Student: The target is a DUF3168 domain-containing protein from Paenibacillus, possibly just one domain of it.

Target sequence: MAVTANSVRTGMIAMLAAKLPAYDVIGDGPASGNDMQLLVELPAVSQTAMLGNMCSRTFGFAIHYSDGGGGAAELHGVAEQLYEALDQVDVGGVRYRTANMRHEVADGKLAFRFEMVMRLRRSEQELPKMGALEQEAGVK

Starting nanobody, numbered sequentially along the chain: QVQLVESGGGLVQPGRSLRLSCAASGYTIRDSLLAWYRQAPGKQRELVASIYSDGSTYYADSVKGRFTISRDNGKNTVYLQMNSLKPEDTAVYYCNVLGEGYWGQGTQVTVSS

Computed backbone of the complex, before any changes:
Amino acid sequence: MAVTANSVRTGMIAMLAAKLPAYDVIGDGPASGNDMQLLVELPAVSQTAMLGNMCSRTFGFAIHYSDGGGGAAELHGVAEQLYEALDQVDVGGVRYRTANMRHEVADGKLAFRFEMVMRLRRSEQELPKMGALEQEAGVK
Amino acid sequence: QVQLVESGGGLVQPGRSLRLSCAASGYTIRDSLLAWYRQAPGKQRELVASIYSDGSTYYADSVKGRFTISRDNGKNTVYLQMNSLKPEDTAVYYCNVLGEGYWGQGTQVTVSS
């Protein structure tokens, strides 16, 4: 699976669906108030260039859930399931680190937020041989 | 309008096989993550198998080695081959486009002697 924002979002949805199969895990539109629906959003991605063909990407996720009638206790319970499920994240068979997990409960809704950090290599291209355009050397 | 239509369920004896099909219309599955879920009466729904657009698969431990998920993008269809069926496999089986909220109506599989 190529590493893009869309593929990471899809992989997170798949991982959560496998760990929390009682939930309908979706990535589009606002949660409808349907029971047991988790809306997974990826509102922010940032990238920092590193040496060579390396970069660091941070994926800022938000997960939303609406109260199914159990009130704040239900919403905090859903959050506890998310803390557990996101403690170890495997996307496409690769383990990734999560950070800064937190949640808020307001107006019958849960918002759960976290970051996932990846260090990536440009797998499609080799570095040019010396004297190439340099590409960076433009590095070039 | 998107529709997912499951077929191939039925009543079978333990040890026998069934092949489920899920045909999509109004939606092209080529680039989608597809899944089969099941739900037995009085139990929570569980994820049985999923298949990525690149052909990578996932199976629940309870079905691993017995069930095979596959896709035919040309027919816009996902399949679940279920071998060595057990009474514990009795459930309604649903296909799903993961992350999109599209679900079939389900097909009943009953395994009993």
């Amino acid at each position: 699976m190529a590493v893009t924002a869309n593929s990471v979002r899809t992989g997170m949805i798949a991982m959560l669906a496998a760990k929390l199969p009682a939930y309908d895990v979706i990535g589009d539109g606002p949660a409808s108030g349907n029971d047991m629906q988790l809306l997974v959003e990826l509102p922010a991605v940032s990238q920092t260039a590193m040496l060579g063909n390396m970069c660091s990407r941070t994926f800022g996720f938000a997960i939303h859930y609406s109260d199914g009638g159990g009130g704040a206790a239900e919403l905090h319970g859903v959050a506890e399931q998310l803390y557990e499920a996101l403690d170890q994240v495997d996307v496409g068979g690769v383990r990734y680190r999560t950070a800064n997990m937190r949640h808020e409960v307001a107006d019958g809704k849960l918002a759960f937020r976290f970051e996932m950090v990846m260090r990536l290599r440009r797998s499609e291209q080799e570095l040019p041989k010396m004297g190439a355009l340099e590409q960076e050397a433009g590095v070039k | 309008q998107v529709q997912l239509v499951e077929s191939g369920g039925g009543l079978v004896q333990p040890g026998r096989s069934l092949r489920l099909s899920c045909a999509a219309s109004g939606y092209t599955i080529r680039d989608s993550l597809l899944a089969w879920y099941r739900q037995a009466p009085g139990k929570q729904r569980e994820l049985v198998a999923s298949i990525y657009s690149d052909g990578s698969t996932y199976y629940a431990d309870s079905v691993k080695g017995r069930f095979t998920i596959s896709r035919d993008n040309g027919k816009n269809t996902v399949y679940l081959q279920m071998n060595s069926l057990k009474p514990e496999d009795t459930a309604v089986y649903y296909c799903n486009v993961l992350g999109e909220g599209y679900w079939g109506q389900g097909t009943q599989v009953t395994v009993s002697s």

Where is the site?

Tutor: It spans a target helix from T10 to A18, the strand D24 to I26, and loops including M1, P21 to Y23 and G27 to G29. All structures and outcomes here are computed, with a predicted interface behind each effect. Each mutant alters the best binder so far, the incumbent.

Student: If we introduce G99A, should we expect the binder to improve?

Tutor: No, expect a decline. G99 in CDR3 forms backbone hydrogen bonds with target V25 and G27, and with alanine no reliable pose emerges. Glycine's small size or backbone freedom probably suits this close approach.

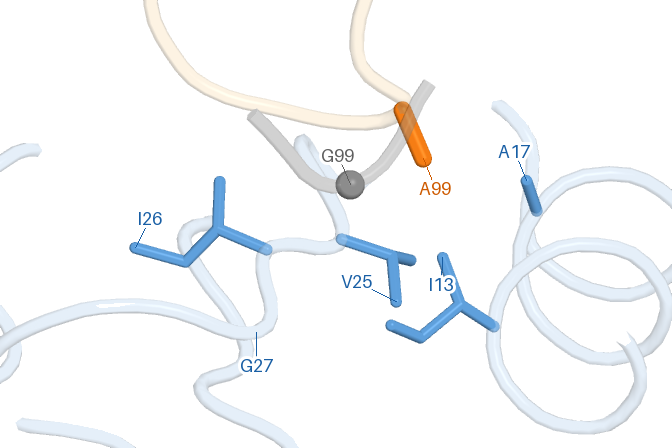
G99A overlaid on the earlier pose near target V25 and G27, with the old side chain gray, the new one orange and target residues blue. In every panel, a dashed line is a polar contact in that particular model; some don't hold up in repeat predictions, and the text doesn't count them.

Student: What's the verdict on E100R?

Tutor: Favourable: predicted binding improves. E100 in CDR3 puts a negative charge near target D28. Arginine packs against D28, and binder G99 gains a backbone hydrogen bond to it. Relief of charge repulsion is the likely reason. This becomes the incumbent.

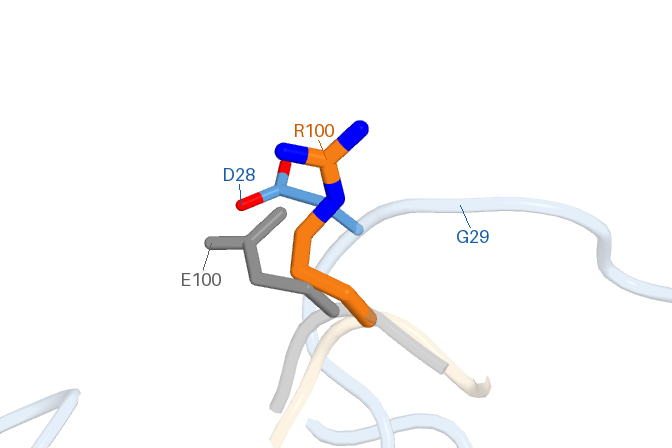
E100R beside target D28 and G29.

Student: If R30I+Y52F were made, would binding suffer?

Tutor: No, it should hold steady. Neither residue at CDR1 position 30 keeps a target contact. In CDR2, Y52 rests on target M1 and T10, while phenylalanine rests on T10 and A14. Binder L47 also reaches target A17, but the incumbent stays.

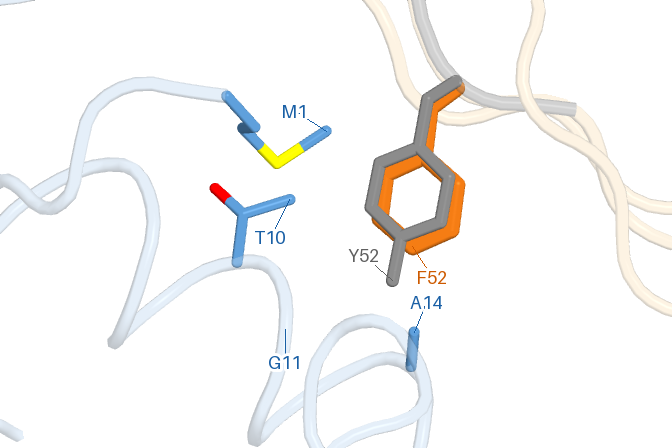
Y52F near target M1, T10 and A14.

Student: Does the Y52Q mutant bind more tightly than the incumbent?

Tutor: No, predicted binding is essentially unchanged. Glutamine gives up tyrosine's packing and only grazes target T10 and G11, while binder L47 again reaches target A17. The ring seems dispensable in this background. We keep the incumbent.

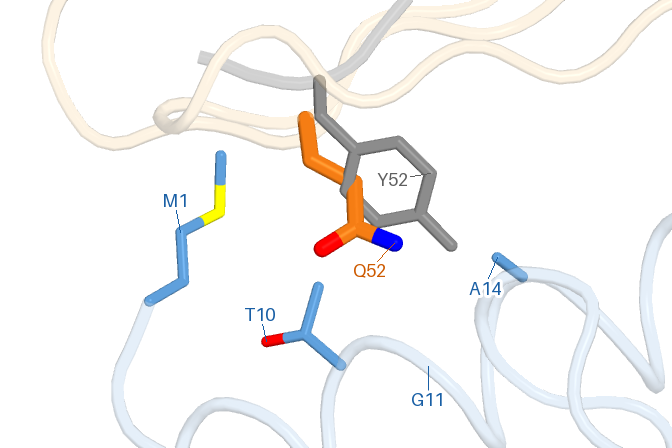
Y52Q near target M1, T10 and G11.

Student: Would Y52F+S53A count as affinity-maturing?

Tutor: Yes, it is predicted to mature affinity, and both changes carry forward. F52 trades target M1 for A14, a reasonable partner for a nonpolar ring, and binder L47 gains target A17. Neighbouring position 53 makes no lasting contact before or after. The same shifts accompany the neutral R30I+Y52F, so contacts don't explain the gain.

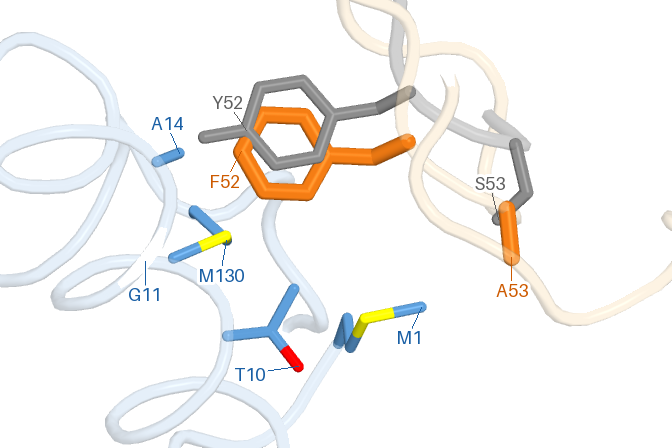
Y52F+S53A near target M1, T10 and A14.

Student: Should we expect L98M to improve the binder?

Tutor: No, expect a steep decline, so leucine stays. L98 in CDR3 packs against target I13 and A17. Methionine keeps both and adds A14, while binder L47 loses target A17. Perhaps branched leucine fits this helix face better than a longer, flexible chain.

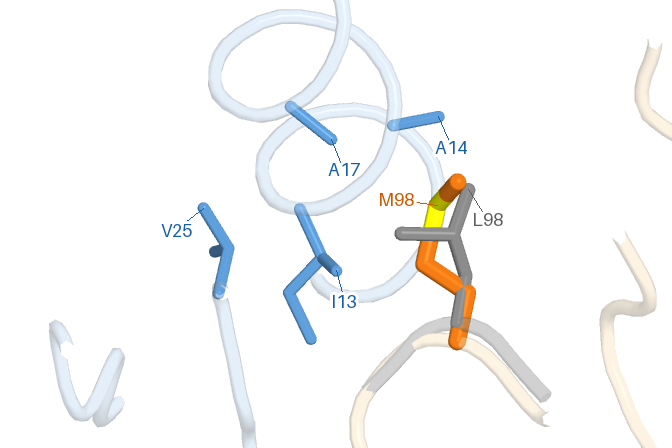
L98M against target I13, A14 and A17.

Student: What's the verdict on L33V+R100Y?

Tutor: Unfavourable, with much weaker predicted binding. L33 in CDR1 covers target T10 and A14, but the shorter valine reaches only T10. Tyrosine still lies against target D28, without arginine's complementary charge. Binder L47 loses target A17, and binder W103 loses its hydrogen bond to target D24. Either change could be responsible, and neither is kept.

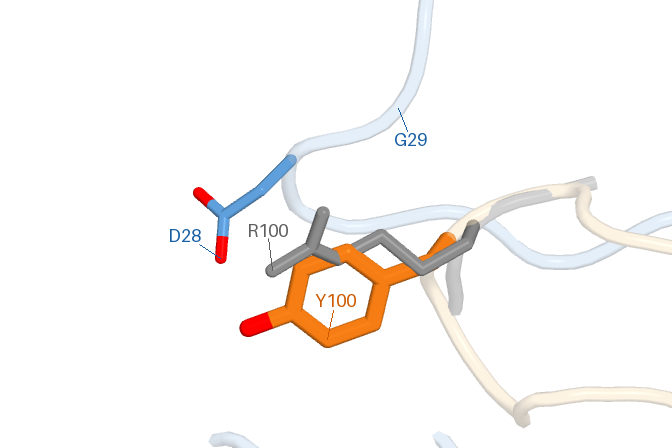
R100Y beside target D28 and G29.

Student: Would binding suffer with L33A+G99K?

Tutor: Yes, it is predicted to suffer badly, and the mutant has no credible pose. Alanine removes most of the side chain covering target T10 and A14. Lysine adds bulk where the binder backbone meets target V25, G27 and D28. Both are plausible causes, and the incumbent stands.

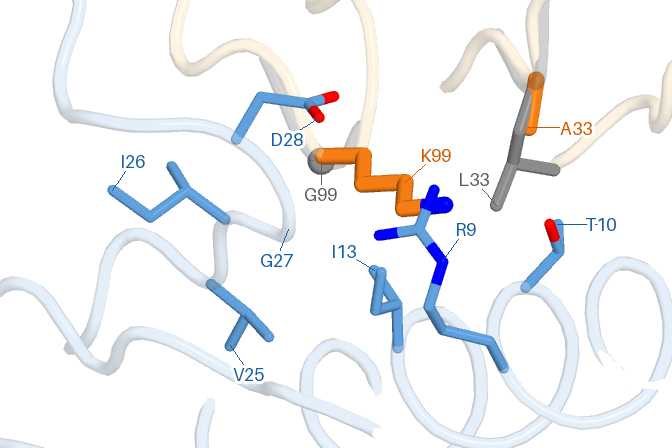
L33A+G99K overlaid on the earlier pose near target T10, V25, G27 and D28.

Student: Does D54N bind more tightly than the incumbent?

Tutor: No, modelled binding is about the same. D54 in CDR2 leans on target M1, while asparagine has no persistent contact. Neither that contact nor the charge appears to matter much. D54 stays.

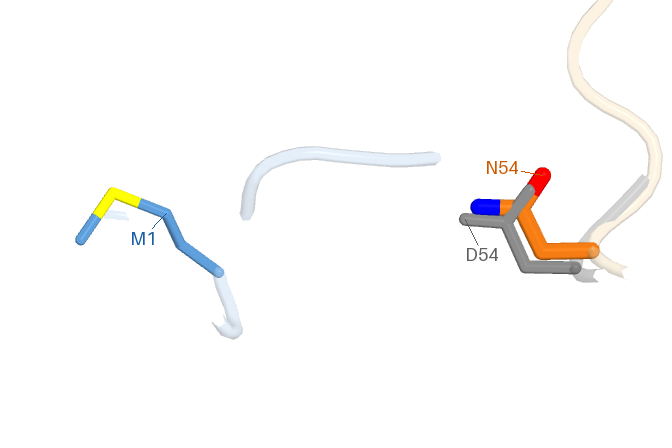
D54N near target M1.

Student: Is N96R+L98R affinity-maturing?

Tutor: No, it sharply erodes predicted affinity, leaving no dependable pose. N96 in CDR3 only brushes target D24, while L98 sits on target I13 and A17. Arginine might suit the acidic D24, but charge against the nonpolar helix face is probably costly. The effects can't be separated, and both changes are dropped.

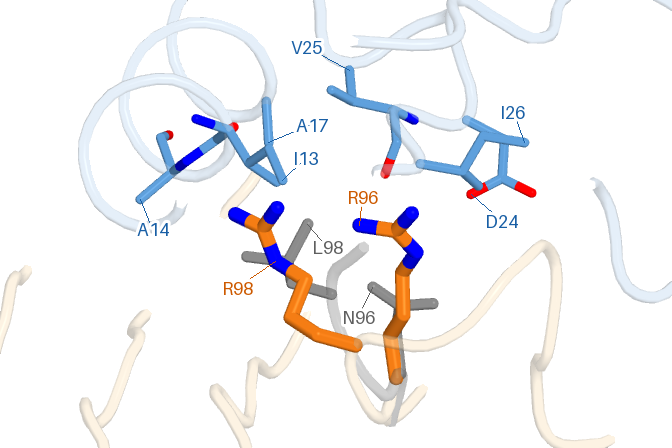
N96R+L98R overlaid on the earlier pose near target I13, A17 and D24.

Student: If we introduce S50M+Y58M, should we expect improvement?

Tutor: Yes, improvement is expected, giving a new incumbent. In CDR2, S50 has no stable contact, whereas methionine reaches target A14. Position 58 gives up its packing on target A18, and binder L47 loses target A17. Nonpolar cover over A14 may outweigh those losses, though the credit belongs to the pair.

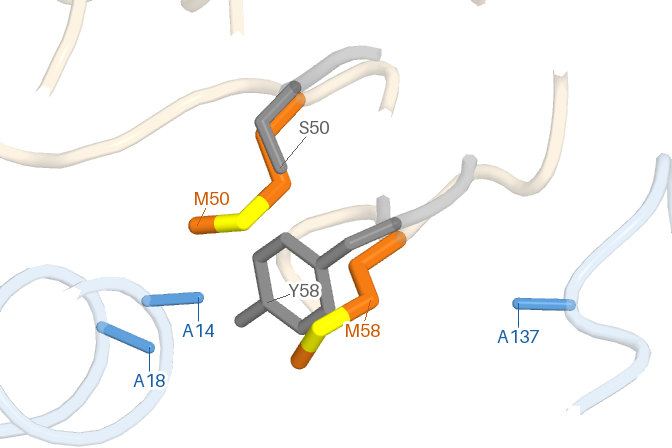
S50M+Y58M near target A14 and A18.

Student: What's the verdict on F52Y+G99Y?

Tutor: Unfavourable: predicted binding is far weaker, with no convincing pose. One change adds a hydroxyl to the ring on target T10 and A14. The other puts a large ring where the backbone bonds to target V25, G27 and D28. Since earlier designs accommodate Y52, I suspect G99Y more. The incumbent remains.

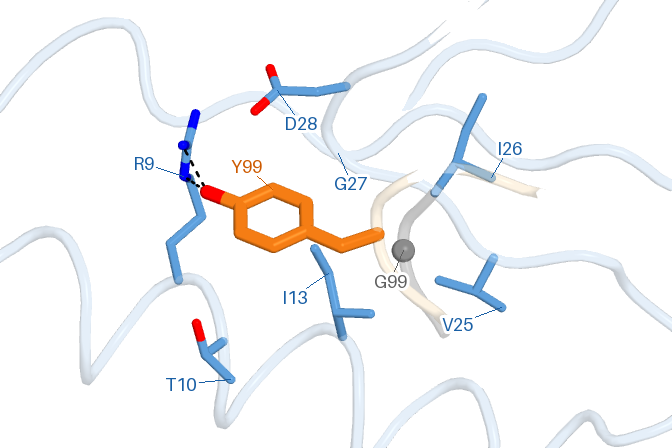
G99Y near target V25, G27 and D28.

Student: If M50S+D54Y were made, would binding suffer?

Tutor: Yes, binding is expected to suffer. Serine loses methionine's contact with target A14. Tyrosine packs on target M1, which D54 now only skims, and binder L47 and F52 gain target A17 and G11 respectively. This is consistent with M50 being useful, though D54Y could itself be harmful. Neither carries forward.

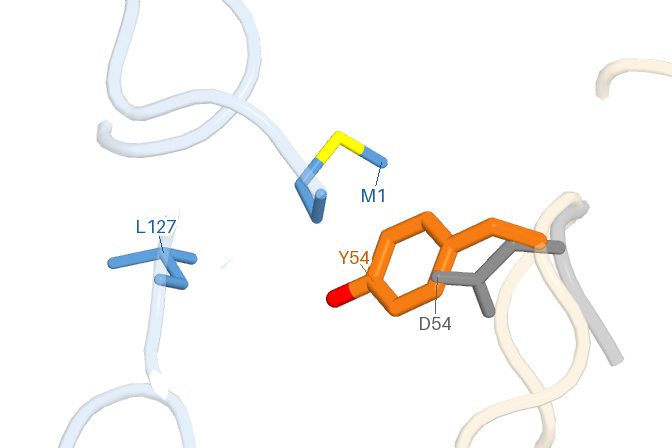
D54Y near target M1 and L127.

Student: Does S56Q+T57E bind more tightly than the incumbent?

Tutor: No, computed binding hardly moves. Neither original CDR2 residue holds a target contact. Glutamine just skims target M1 and G92, and glutamate finds no partner, so both positions look peripheral. The incumbent stays.

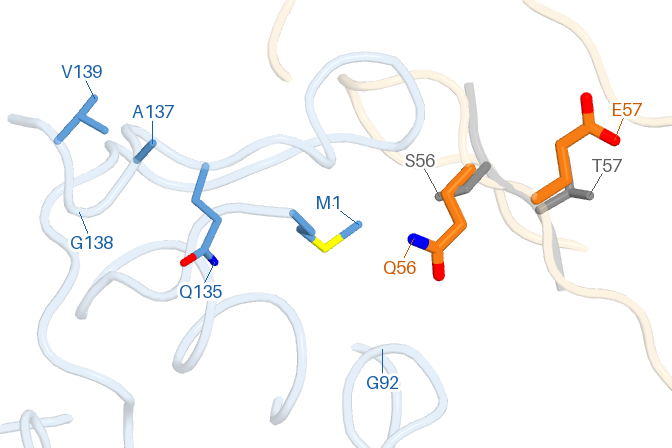
S56Q+T57E near target M1 and G92.

Student: Would M50S+F52R mature affinity?

Tutor: No, predicted affinity drops steeply, and no trustworthy pose remains. M50 and F52 both cover target A14, and F52 also covers T10. Replacing them with a small polar residue and a charged one probably strips too much nonpolar contact. Both are set aside.

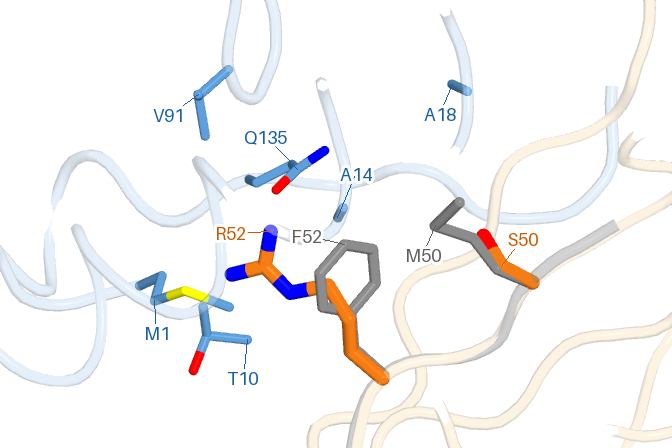
M50S+F52R overlaid on the earlier pose near target T10 and A14.

Student: Should we expect F52Y+G99N to improve the binder?

Tutor: No, expect a decline. Tyrosine loses target T10 and only grazes A14. N99 keeps the backbone bonds to target V25, G27 and D28, packs against I13, G27 and D28, and adds hydrogen bonds to the latter two. A side chain can fit here, then, but perhaps with strain, or the lost packing at position 52 may dominate. Neither is kept.

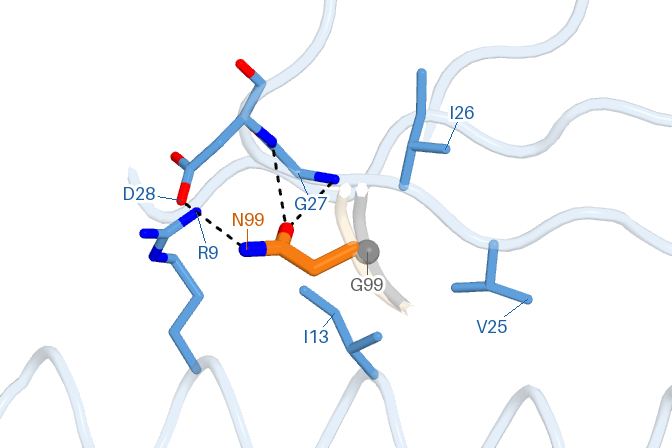
G99N among target I13, V25, G27 and D28.

Student: Which design is best overall?

Tutor: The one carrying S50M+Y52F+S53A+Y58M+E100R. Its predicted binding is far better than the start's, with moderate confidence in the interface.

Final sequence: QVQLVESGGGLVQPGRSLRLSCAASGYTIRDSLLAWYRQAPGKQRELVAMIFADGSTMYADSVKGRFTISRDNGKNTVYLQMNSLKPEDTAVYYCNVLGRGYWGQGTQVTVSS

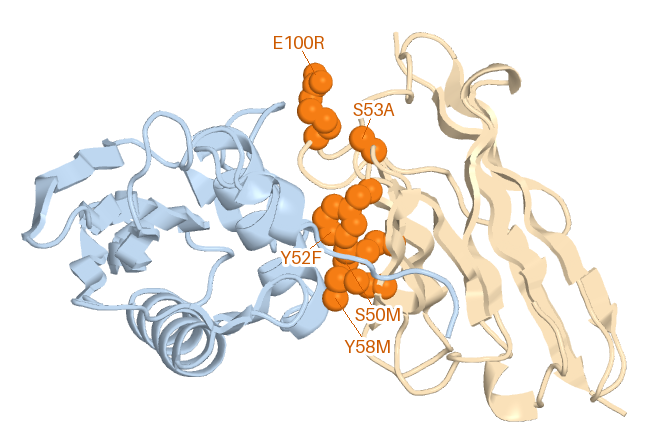
The final complex, with the target pale blue, the binder pale orange and side chains that differ from the start as orange spheres.

Student: What does this target want from a binder?

Tutor: The predictions favour nonpolar cover for the target helix: binder L33 and F52 on T10 and A14, M50 on A14, L98 on A17 and L47 on A18. Of these, L98 is sensitive even to methionine, and the gains involving M50 and F52 come only with partner changes.

Along the target's strand and following loop, they favour glycine at binder position 99, bonding through its backbone to V25, G27 and D28, and arginine at 100 beside D28. The binder framework contributes too, with W103 hydrogen bonding to target D24, Y37 packing on P21, and R45 bonding to the backbone of P21 and A22.

They argue against replacing binder G99 or L98, or placing negative charge near target D28. Shrinking binder L33 and putting arginine against the helix also look risky, though the evidence comes from paired changes. Extra contacts alone are no assurance of better predicted binding.